# Swapping side chains on a nanobody against a bacteriocin immunity protein

The target was a bacteriocin immunity protein.

Target sequence: MKKTEEINQIIVELYDLILNKEVKERERVSLIEAKNKLEKQEYFPRVMKDLEYQLRPLAIKSQLTPPVAAFYLKISTIGRFEQELGRGLASTPIAFGPFFQ

Starting nanobody: EVQLVESGGGVVQPGGSLRLSCAASGFTFRFSGMYWYRQAAGIERELIASINTSGTTKYVDSVKGRFTISRDNSENTMYLQMNSLRAEDTGLYYCAAKTLSSLNKLKDYWGQGTLVTVSS

In silico complex, binder last:
Amino acid sequence: MKKTEEINQIIVELYDLILNKEVKERERVSLIEAKNKLEKQEYFPRVMKDLEYQLRPLAIKSQLTPPVAAFYLKISTIGRFEQELGRGLASTPIAFGPFFQ
Amino acid sequence: EVQLVESGGGVVQPGGSLRLSCAASGFTFRFSGMYWYRQAAGIERELIASINTSGTTKYVDSVKGRFTISRDNSENTMYLQMNSLRAEDTGLYYCAAKTLSSLNKLKDYWGQGTLVTVSS
Repeated sequence: MKKTEEINQIIVELYDLILNKEVKERERVSLIEAKNKLEKQEYFPRVMKDLEYQLRPLAIKSQLTPPVAAFYLKISTIGRFEQELGRGLASTPIAFGPFFQ
Repeated sequence: EVQLVESGGGVVQPGGSLRLSCAASGFTFRFSGMYWYRQAAGIERELIASINTSGTTKYVDSVKGRFTISRDNSENTMYLQMNSLRAEDTGLYYCAAKTLSSLNKLKDYWGQGTLVTVSS
């Protein structure tokens, strides 16, 4: 799958969460911001790290809605990978199941 | 301008089949949640099937196994295949879409409805 197709798949998942009426407004605002950044072609691992950071207070309190919580776990791995490399996915790409088909 | 146009309704005998279509325009179809509702006379409109942006479907129990919702993003069209129809399926069938506007507001849109009559 091309990198552009992988990012588009994440955008599709973000729309699923954003359009879900059970998602809390605090969560929806952060998800919309991330979707908008990806649509402007901002650096993908940075956008995911920033989204993880914004959702972390709810995650710590176990207050994320279930589908957002599942998505949070996925993006936490992406953020840690970029943080360890200092520059993202250059030499050791990580394959995530449902994100990277 | 957003448009949702249902078609495919009609009169059919119990046990028969119909295929409804909902042609969409005026929004980014592939980034929308799509829904079929039905309304029998004197009853509130009820959600019967949904399909999200990822293609995941949900159904109410009364139609599970008989109805199949699908979408074709290349044609901007959603479908409802209705099999093993019963008299209780009679009603006006509405297409609905949930979208995110350019102002980041959730928007709901409705079609005009197509009538399904199941009568012996």

Every structure, and the effect of every swap, was inferred from computer predictions rather than measured.

## F to L at position 31, N to S at 52, S to G at 101

Predicted affinity fell relative to the starting nanobody. In the binder's CDR1 loop, F31 had rested against target I11, V12 and Y15, while N52 in CDR2 met target D16. S101 in CDR3 had no stable partner. The candidate could not be placed reliably, leaving its new contacts unknown.

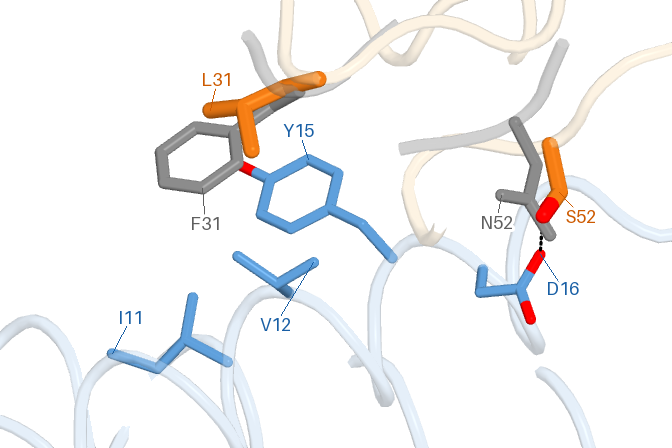
F to L at position 31 and N to S at 52 near target I11, V12, Y15 and D16, with old side chains gray, new ones orange and target residues blue. The close-ups each come from a single predicted structure, whose polar contacts are dashed; a bond that most other predictions lack is treated as absent in the text.

## S to M at position 32, K to S at 98, L to M at 100

These swaps were predicted to be severely damaging. Binder L100 had nestled among target Y15, I18, I32 and K35, while binder K98 leaned on target L19 and binder S32 grazed it. Reshaping so much of this largely hydrophobic contact may have spoiled the fit, but no dependable pose emerged.

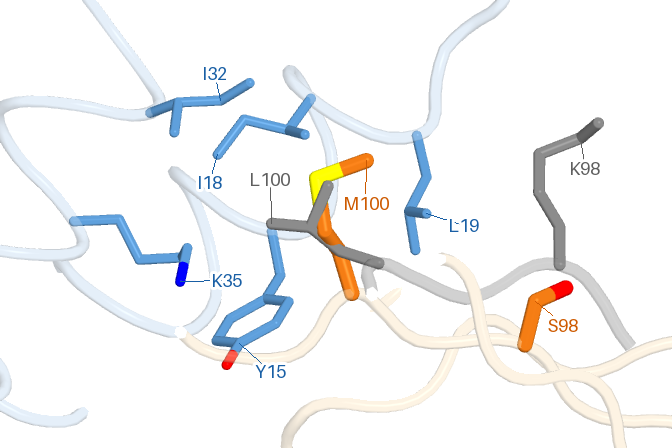
L to M at position 100 and K to S at 98, with target Y15, I18, L19, I32 and K35.

## T to Q at position 53, L to F at 100

Predicted affinity dropped steeply. Binder T53 had hydrogen-bonded to target D16 and the backbone of target V12. Glutamine may have been too long to do the same, or the rigid ring at binder position 100 too bulky. The uncertain structure could not settle it.

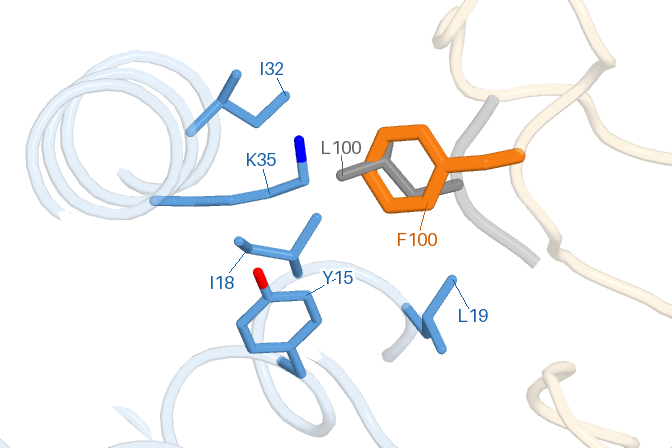
L to F at position 100, with target Y15, I18, L19, I32 and K35.

## S to N at position 54, N to G at 104

This pair was predicted to be highly damaging, and its placement was unclear. Binder S54 had hydrogen-bonded to target D16 through both backbone and side chain, a geometry asparagine might not reproduce. Glycine at binder position 104 removed the side chain that had touched target I32.

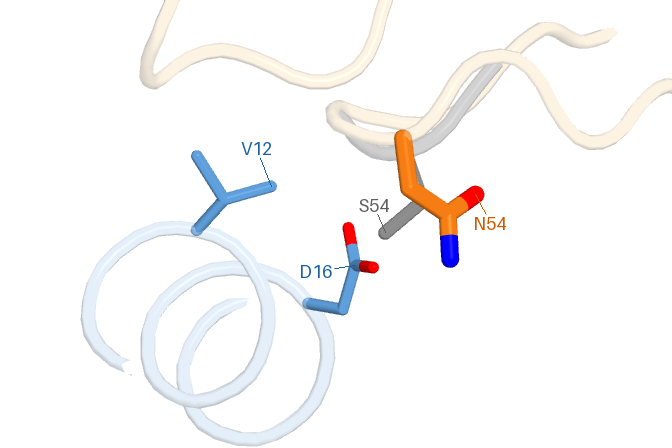
S to N at position 54, overlaid on the earlier pose beside target V12 and D16.

## F to M at position 31, N to T at 52, L to D at 100

Predicted affinity fell far below the start's, with no trustworthy pose. Aspartate put a charge where binder L100 had met target I18 and I32, and burying a charge is usually costly. The other swaps, near target Y15 and D16, may also have contributed.

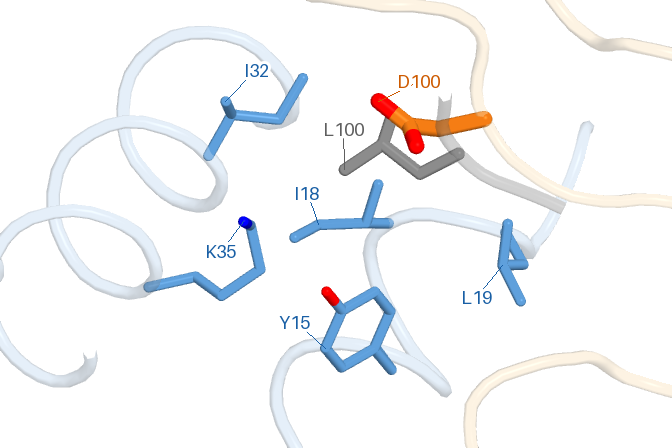
L to D at position 100, overlaid on the earlier pose beside target Y15, I18, I32 and K35.

## F to L at position 31, S to F at 54, L to Q at 100

The predicted damage was large. The binder gave up a hydroxyl that had bonded to target D16, and a polar amide replaced the leucine facing target I18. Either loss could have mattered, though the new contacts were unresolved.

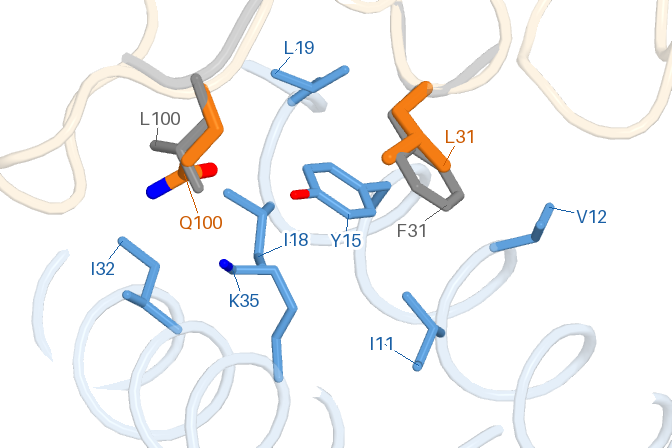
L to Q at position 100 and F to L at 31, overlaid on the earlier pose beside target I11, Y15, I18 and I32.

## G to A at position 33, N to D at 104

Predicted affinity rose, and this candidate became the current lead. Binder D104 stayed against target I32 and added a hydrogen bond to target N36, whose amide is a natural donor for a carboxylate. Binder A33 only brushed target L19, as glycine had, and binder L106 lost its contact with that residue. The new bond seemed the likelier benefit, but neither swap was tested alone.

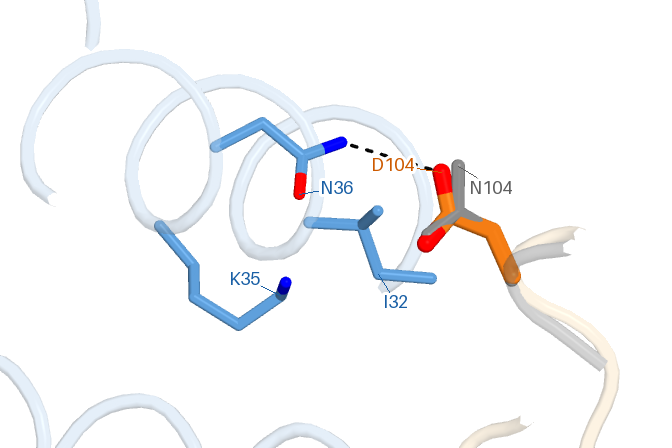
N to D at position 104, with target I32, K35 and N36.

## T to K at position 53, S to H at 54, K to D at 98, D to F at 104

Against the new lead, predicted affinity plunged. The swaps removed both binder hydroxyls facing target D16, reversed a charge beside target L19 and took away the partner of target N36. Without a credible pose, the blame could not be divided.

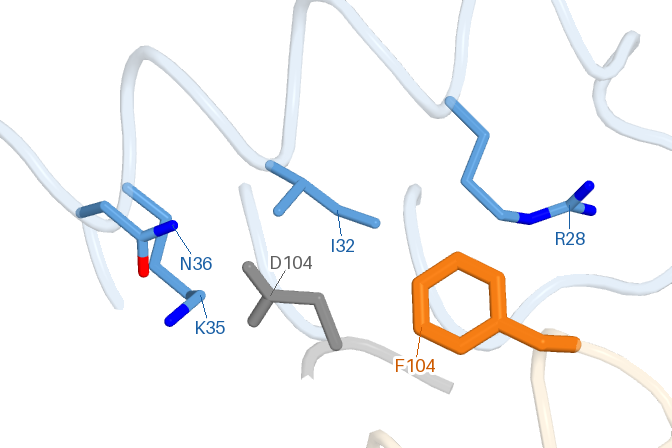
D to F at position 104, overlaid on the earlier pose beside target R28, I32, K35 and N36.

## F to P at position 31, S to Y at 54

Together these were predicted to be very damaging, leaving no settled pose. Proline restricts the backbone and lacks the aromatic ring that had covered target I11 and Y15. Tyrosine carries a hydroxyl, but probably too far out to replace serine's bond to target D16.

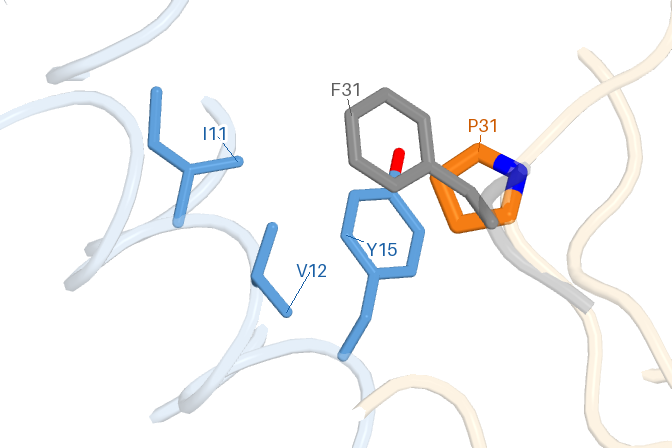
F to P at position 31, overlaid on the earlier pose beside target I11, V12 and Y15.

## F to V at position 31, S to Y at 54, T to V at 99, L to Y at 100

Predicted affinity again fell sharply, and the complex was poorly defined. The tyrosines may have crowded target D16 and the patch around target I18, while binder V31 offered less surface to target Y15. Binder T99 had only skimmed target L19.

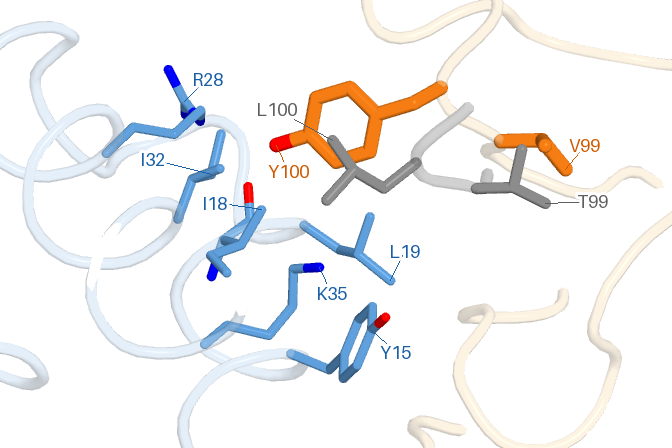
L to Y at position 100 and T to V at 99, overlaid on the earlier pose beside target Y15, I18, L19 and I32.

## F to L at position 31, S to T at 54, D to T at 104, L to V at 106

This set was predicted to be strongly damaging. Binder T54 lay against target E13, and both it and binder T53 lost their hydrogen bonds to target D16. A new bond from binder N52 to that aspartate apparently could not compensate. Binder T104 let go of target I32 and N36. Meanwhile, binder L31 traded target I11 for V12, and binder V106 traded target R28 for L19.

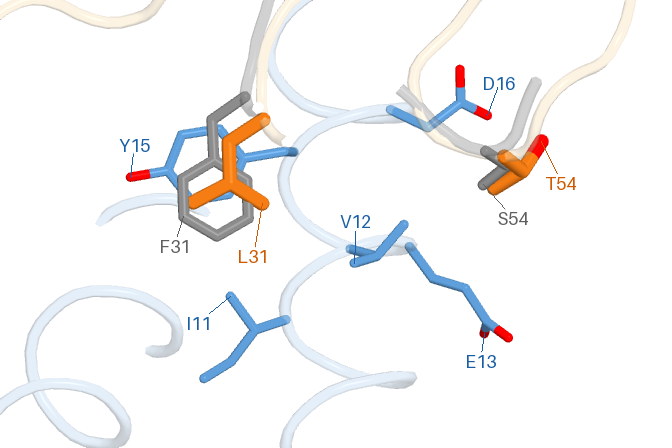
F to L at position 31 and S to T at 54, with target I11, V12, E13, Y15 and D16.

## S to Y at position 32, T to R at 53, D to N at 104

Predicted affinity fell a long way, with no reliable placement. Binder position 104 reverted to its neutral starting residue, and bulky side chains replaced small ones near target L19 and D16. Arginine can pair with aspartate, but may have lacked room here.

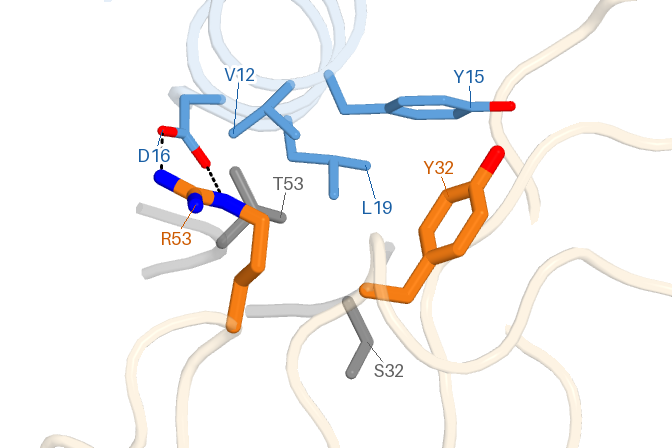
T to R at position 53 and S to Y at 32, with target V12, Y15, D16 and L19.

## F to L at position 31, T to V at 53, K to R at 98

The combination was predicted to be advantageous, and all three swaps entered the current lead. Binder V53 gave up threonine's side-chain hydrogen bonds, kept its backbone bond to target D16 and settled against target Y15. Valine is about threonine's size, and its nonpolar surface may have suited that ring.

Binder L31 kept target Y15 but lost I11. Binder R98 stretched across target L19 to K21, despite bringing positive charges close together. No single swap could be credited.

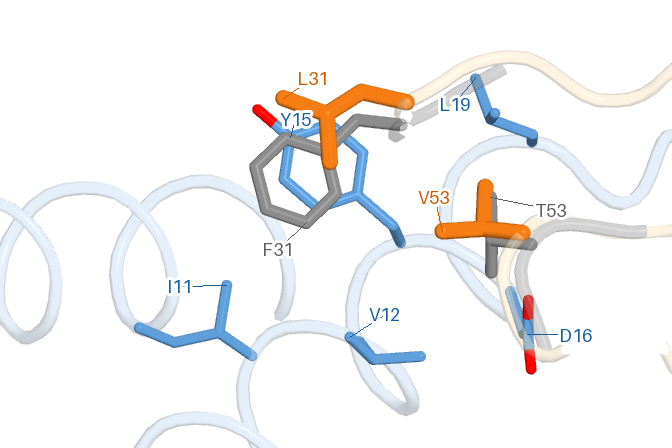
T to V at position 53 and F to L at 31, with target I11, V12, Y15, D16 and L19.

## A to V at position 33, R to G at 98, T to V at 99, L to M at 100

These swaps were predicted to be tolerated, with essentially no change, so the current lead stayed. Binder V33 still rested on target L19, which binder G98 and V99 only grazed. Binder M100 retained target I18 and I32 but not Y15 or K35. A flexible hydrophobic residue apparently sufficed there, and the arginine was dispensable in this setting.

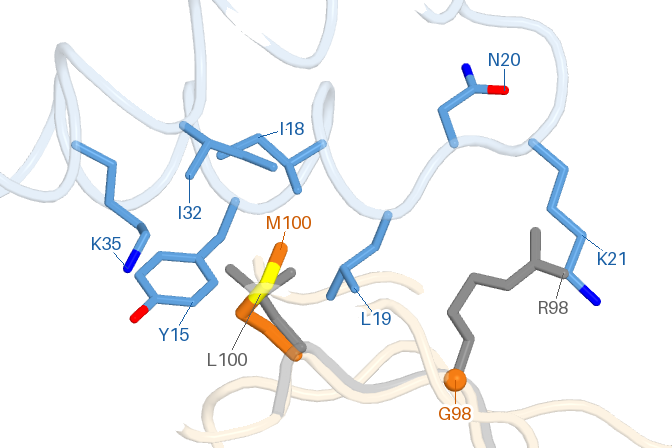
L to M at position 100 and R to G at 98, with target Y15, I18, L19, K21, I32 and K35.

## S to A at position 54, R to W at 98, L to H at 106, D to P at 108

Predicted affinity fell heavily, and the nanobody shifted. Binder A54 kept only the backbone bond to target D16, binder H106 and P108 had no lasting partners, and binder L100 left target I18 and I32. These losses seemingly outweighed the gains, which included a hydrogen bond from binder W98 to the backbone of target L19.

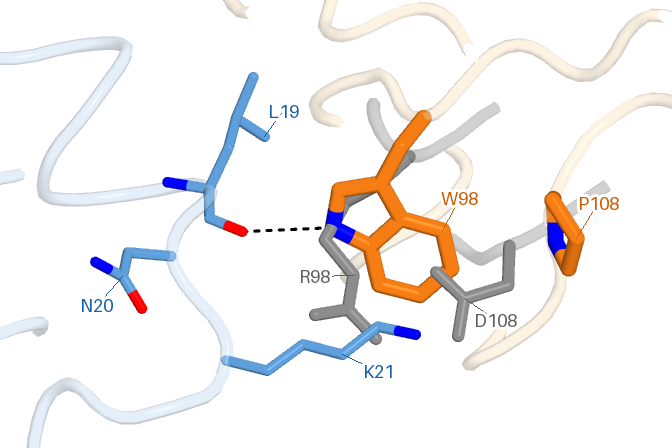
R to W at position 98 and D to P at 108, with target L19, N20 and K21.

## L to I at position 31, V to L at 53, R to A at 98, D to M at 108

This candidate's swaps were predicted to be damaging. Binder I31 and L53 held on to target Y15, and the latter also reached target L19. However, binder A98 hardly met the target, and binder M108 found no partner. The unchanged binder L100 lost target Y15, I32 and K35, suggesting that the swaps had unsettled CDR3.

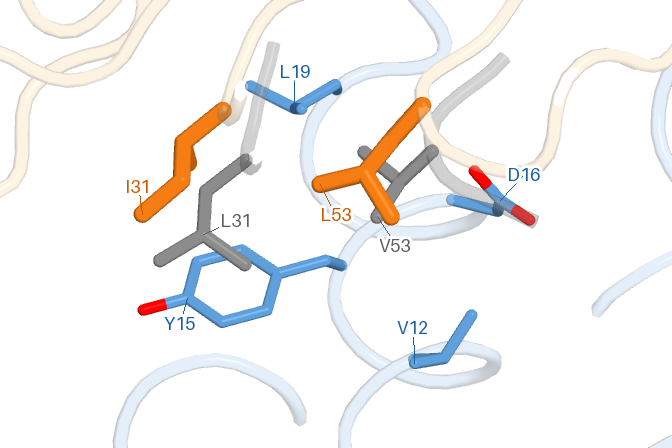
V to L at position 53 and L to I at 31, with target V12, Y15, D16 and L19.

## N to K at position 52, K to D at 58, S to D at 101, K to V at 107

Predicted affinity rose, making this the current lead. Binder K52 lay against target D16 as asparagine had, possibly adding charge attraction, though no salt bridge appeared there. The other swapped positions had no consistent target contact before or after. Elsewhere, binder D104 gained a salt bridge with target K35, while binder L100 lost target Y15 and I32. The contacts only partly explained the gain.

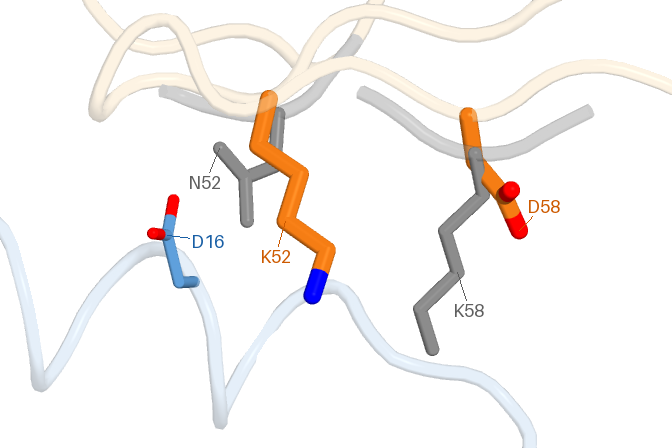
N to K at position 52 and K to D at 58, with target D16.

## L to F at position 31, K to T at 52, V to T at 53, L to V at 103

A large fall in predicted affinity left the current lead in place. Binder T52 scarcely reached target D16, and binder T53 lost target V12 without recovering its earlier side-chain hydrogen bonds. Binder F31 regained target I11, while binder position 103 remained unengaged. Losing the lysine may have mattered, but these modest changes did not clearly explain so large a drop.

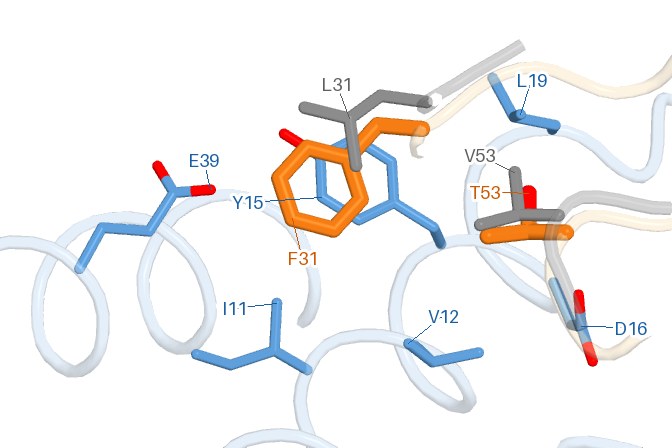
V to T at position 53 and L to F at 31, with target I11, V12, Y15 and D16.

## The swaps carried forward

The best design was the candidate that introduced binder K52, D58, D101 and V107, on top of the earlier A33, D104, L31, V53 and R98. Its interface was confidently modelled, and its predicted affinity was far above the start's.

Final nanobody: EVQLVESGGGVVQPGGSLRLSCAASGFTFRLSAMYWYRQAAGIERELIASIKVSGTTDYVDSVKGRFTISRDNSENTMYLQMNSLRAEDTGLYYCAARTLDSLDKLVDYWGQGTLVTVSS

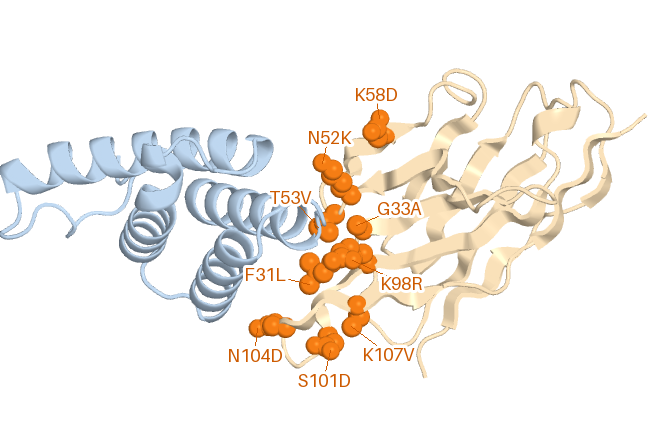
The final complex, with the target pale blue, the binder pale orange and side chains that differ from the start as orange spheres.

## What this target wants from a binder

Because swaps always came in groups, the preferences at single positions are inferences. Around target D16, the predictions favored backbone hydrogen bonds from binder positions 53 and 54, plus the small hydroxyl of S54. Every candidate that replaced this serine fared much worse. Lysine suited binder position 52, and compact valine suited 53.

The hydrophobic helix face of target V12, Y15, I18 and L19 was best covered by modest aliphatic side chains: binder L31, A33, V53 and L100, with methionine tolerated at 100 in one setting. Binder R98 spanned target L19 and K21 but was not essential. On the neighboring helix, the predictions favored binder L106 against target R28, and an aspartate at binder position 104 to engage target I32, K35 and N36.

The predictions argued against replacing binder S54 or D104, against long polar or charged side chains at position 53, and against aromatic, polar or charged ones at position 100.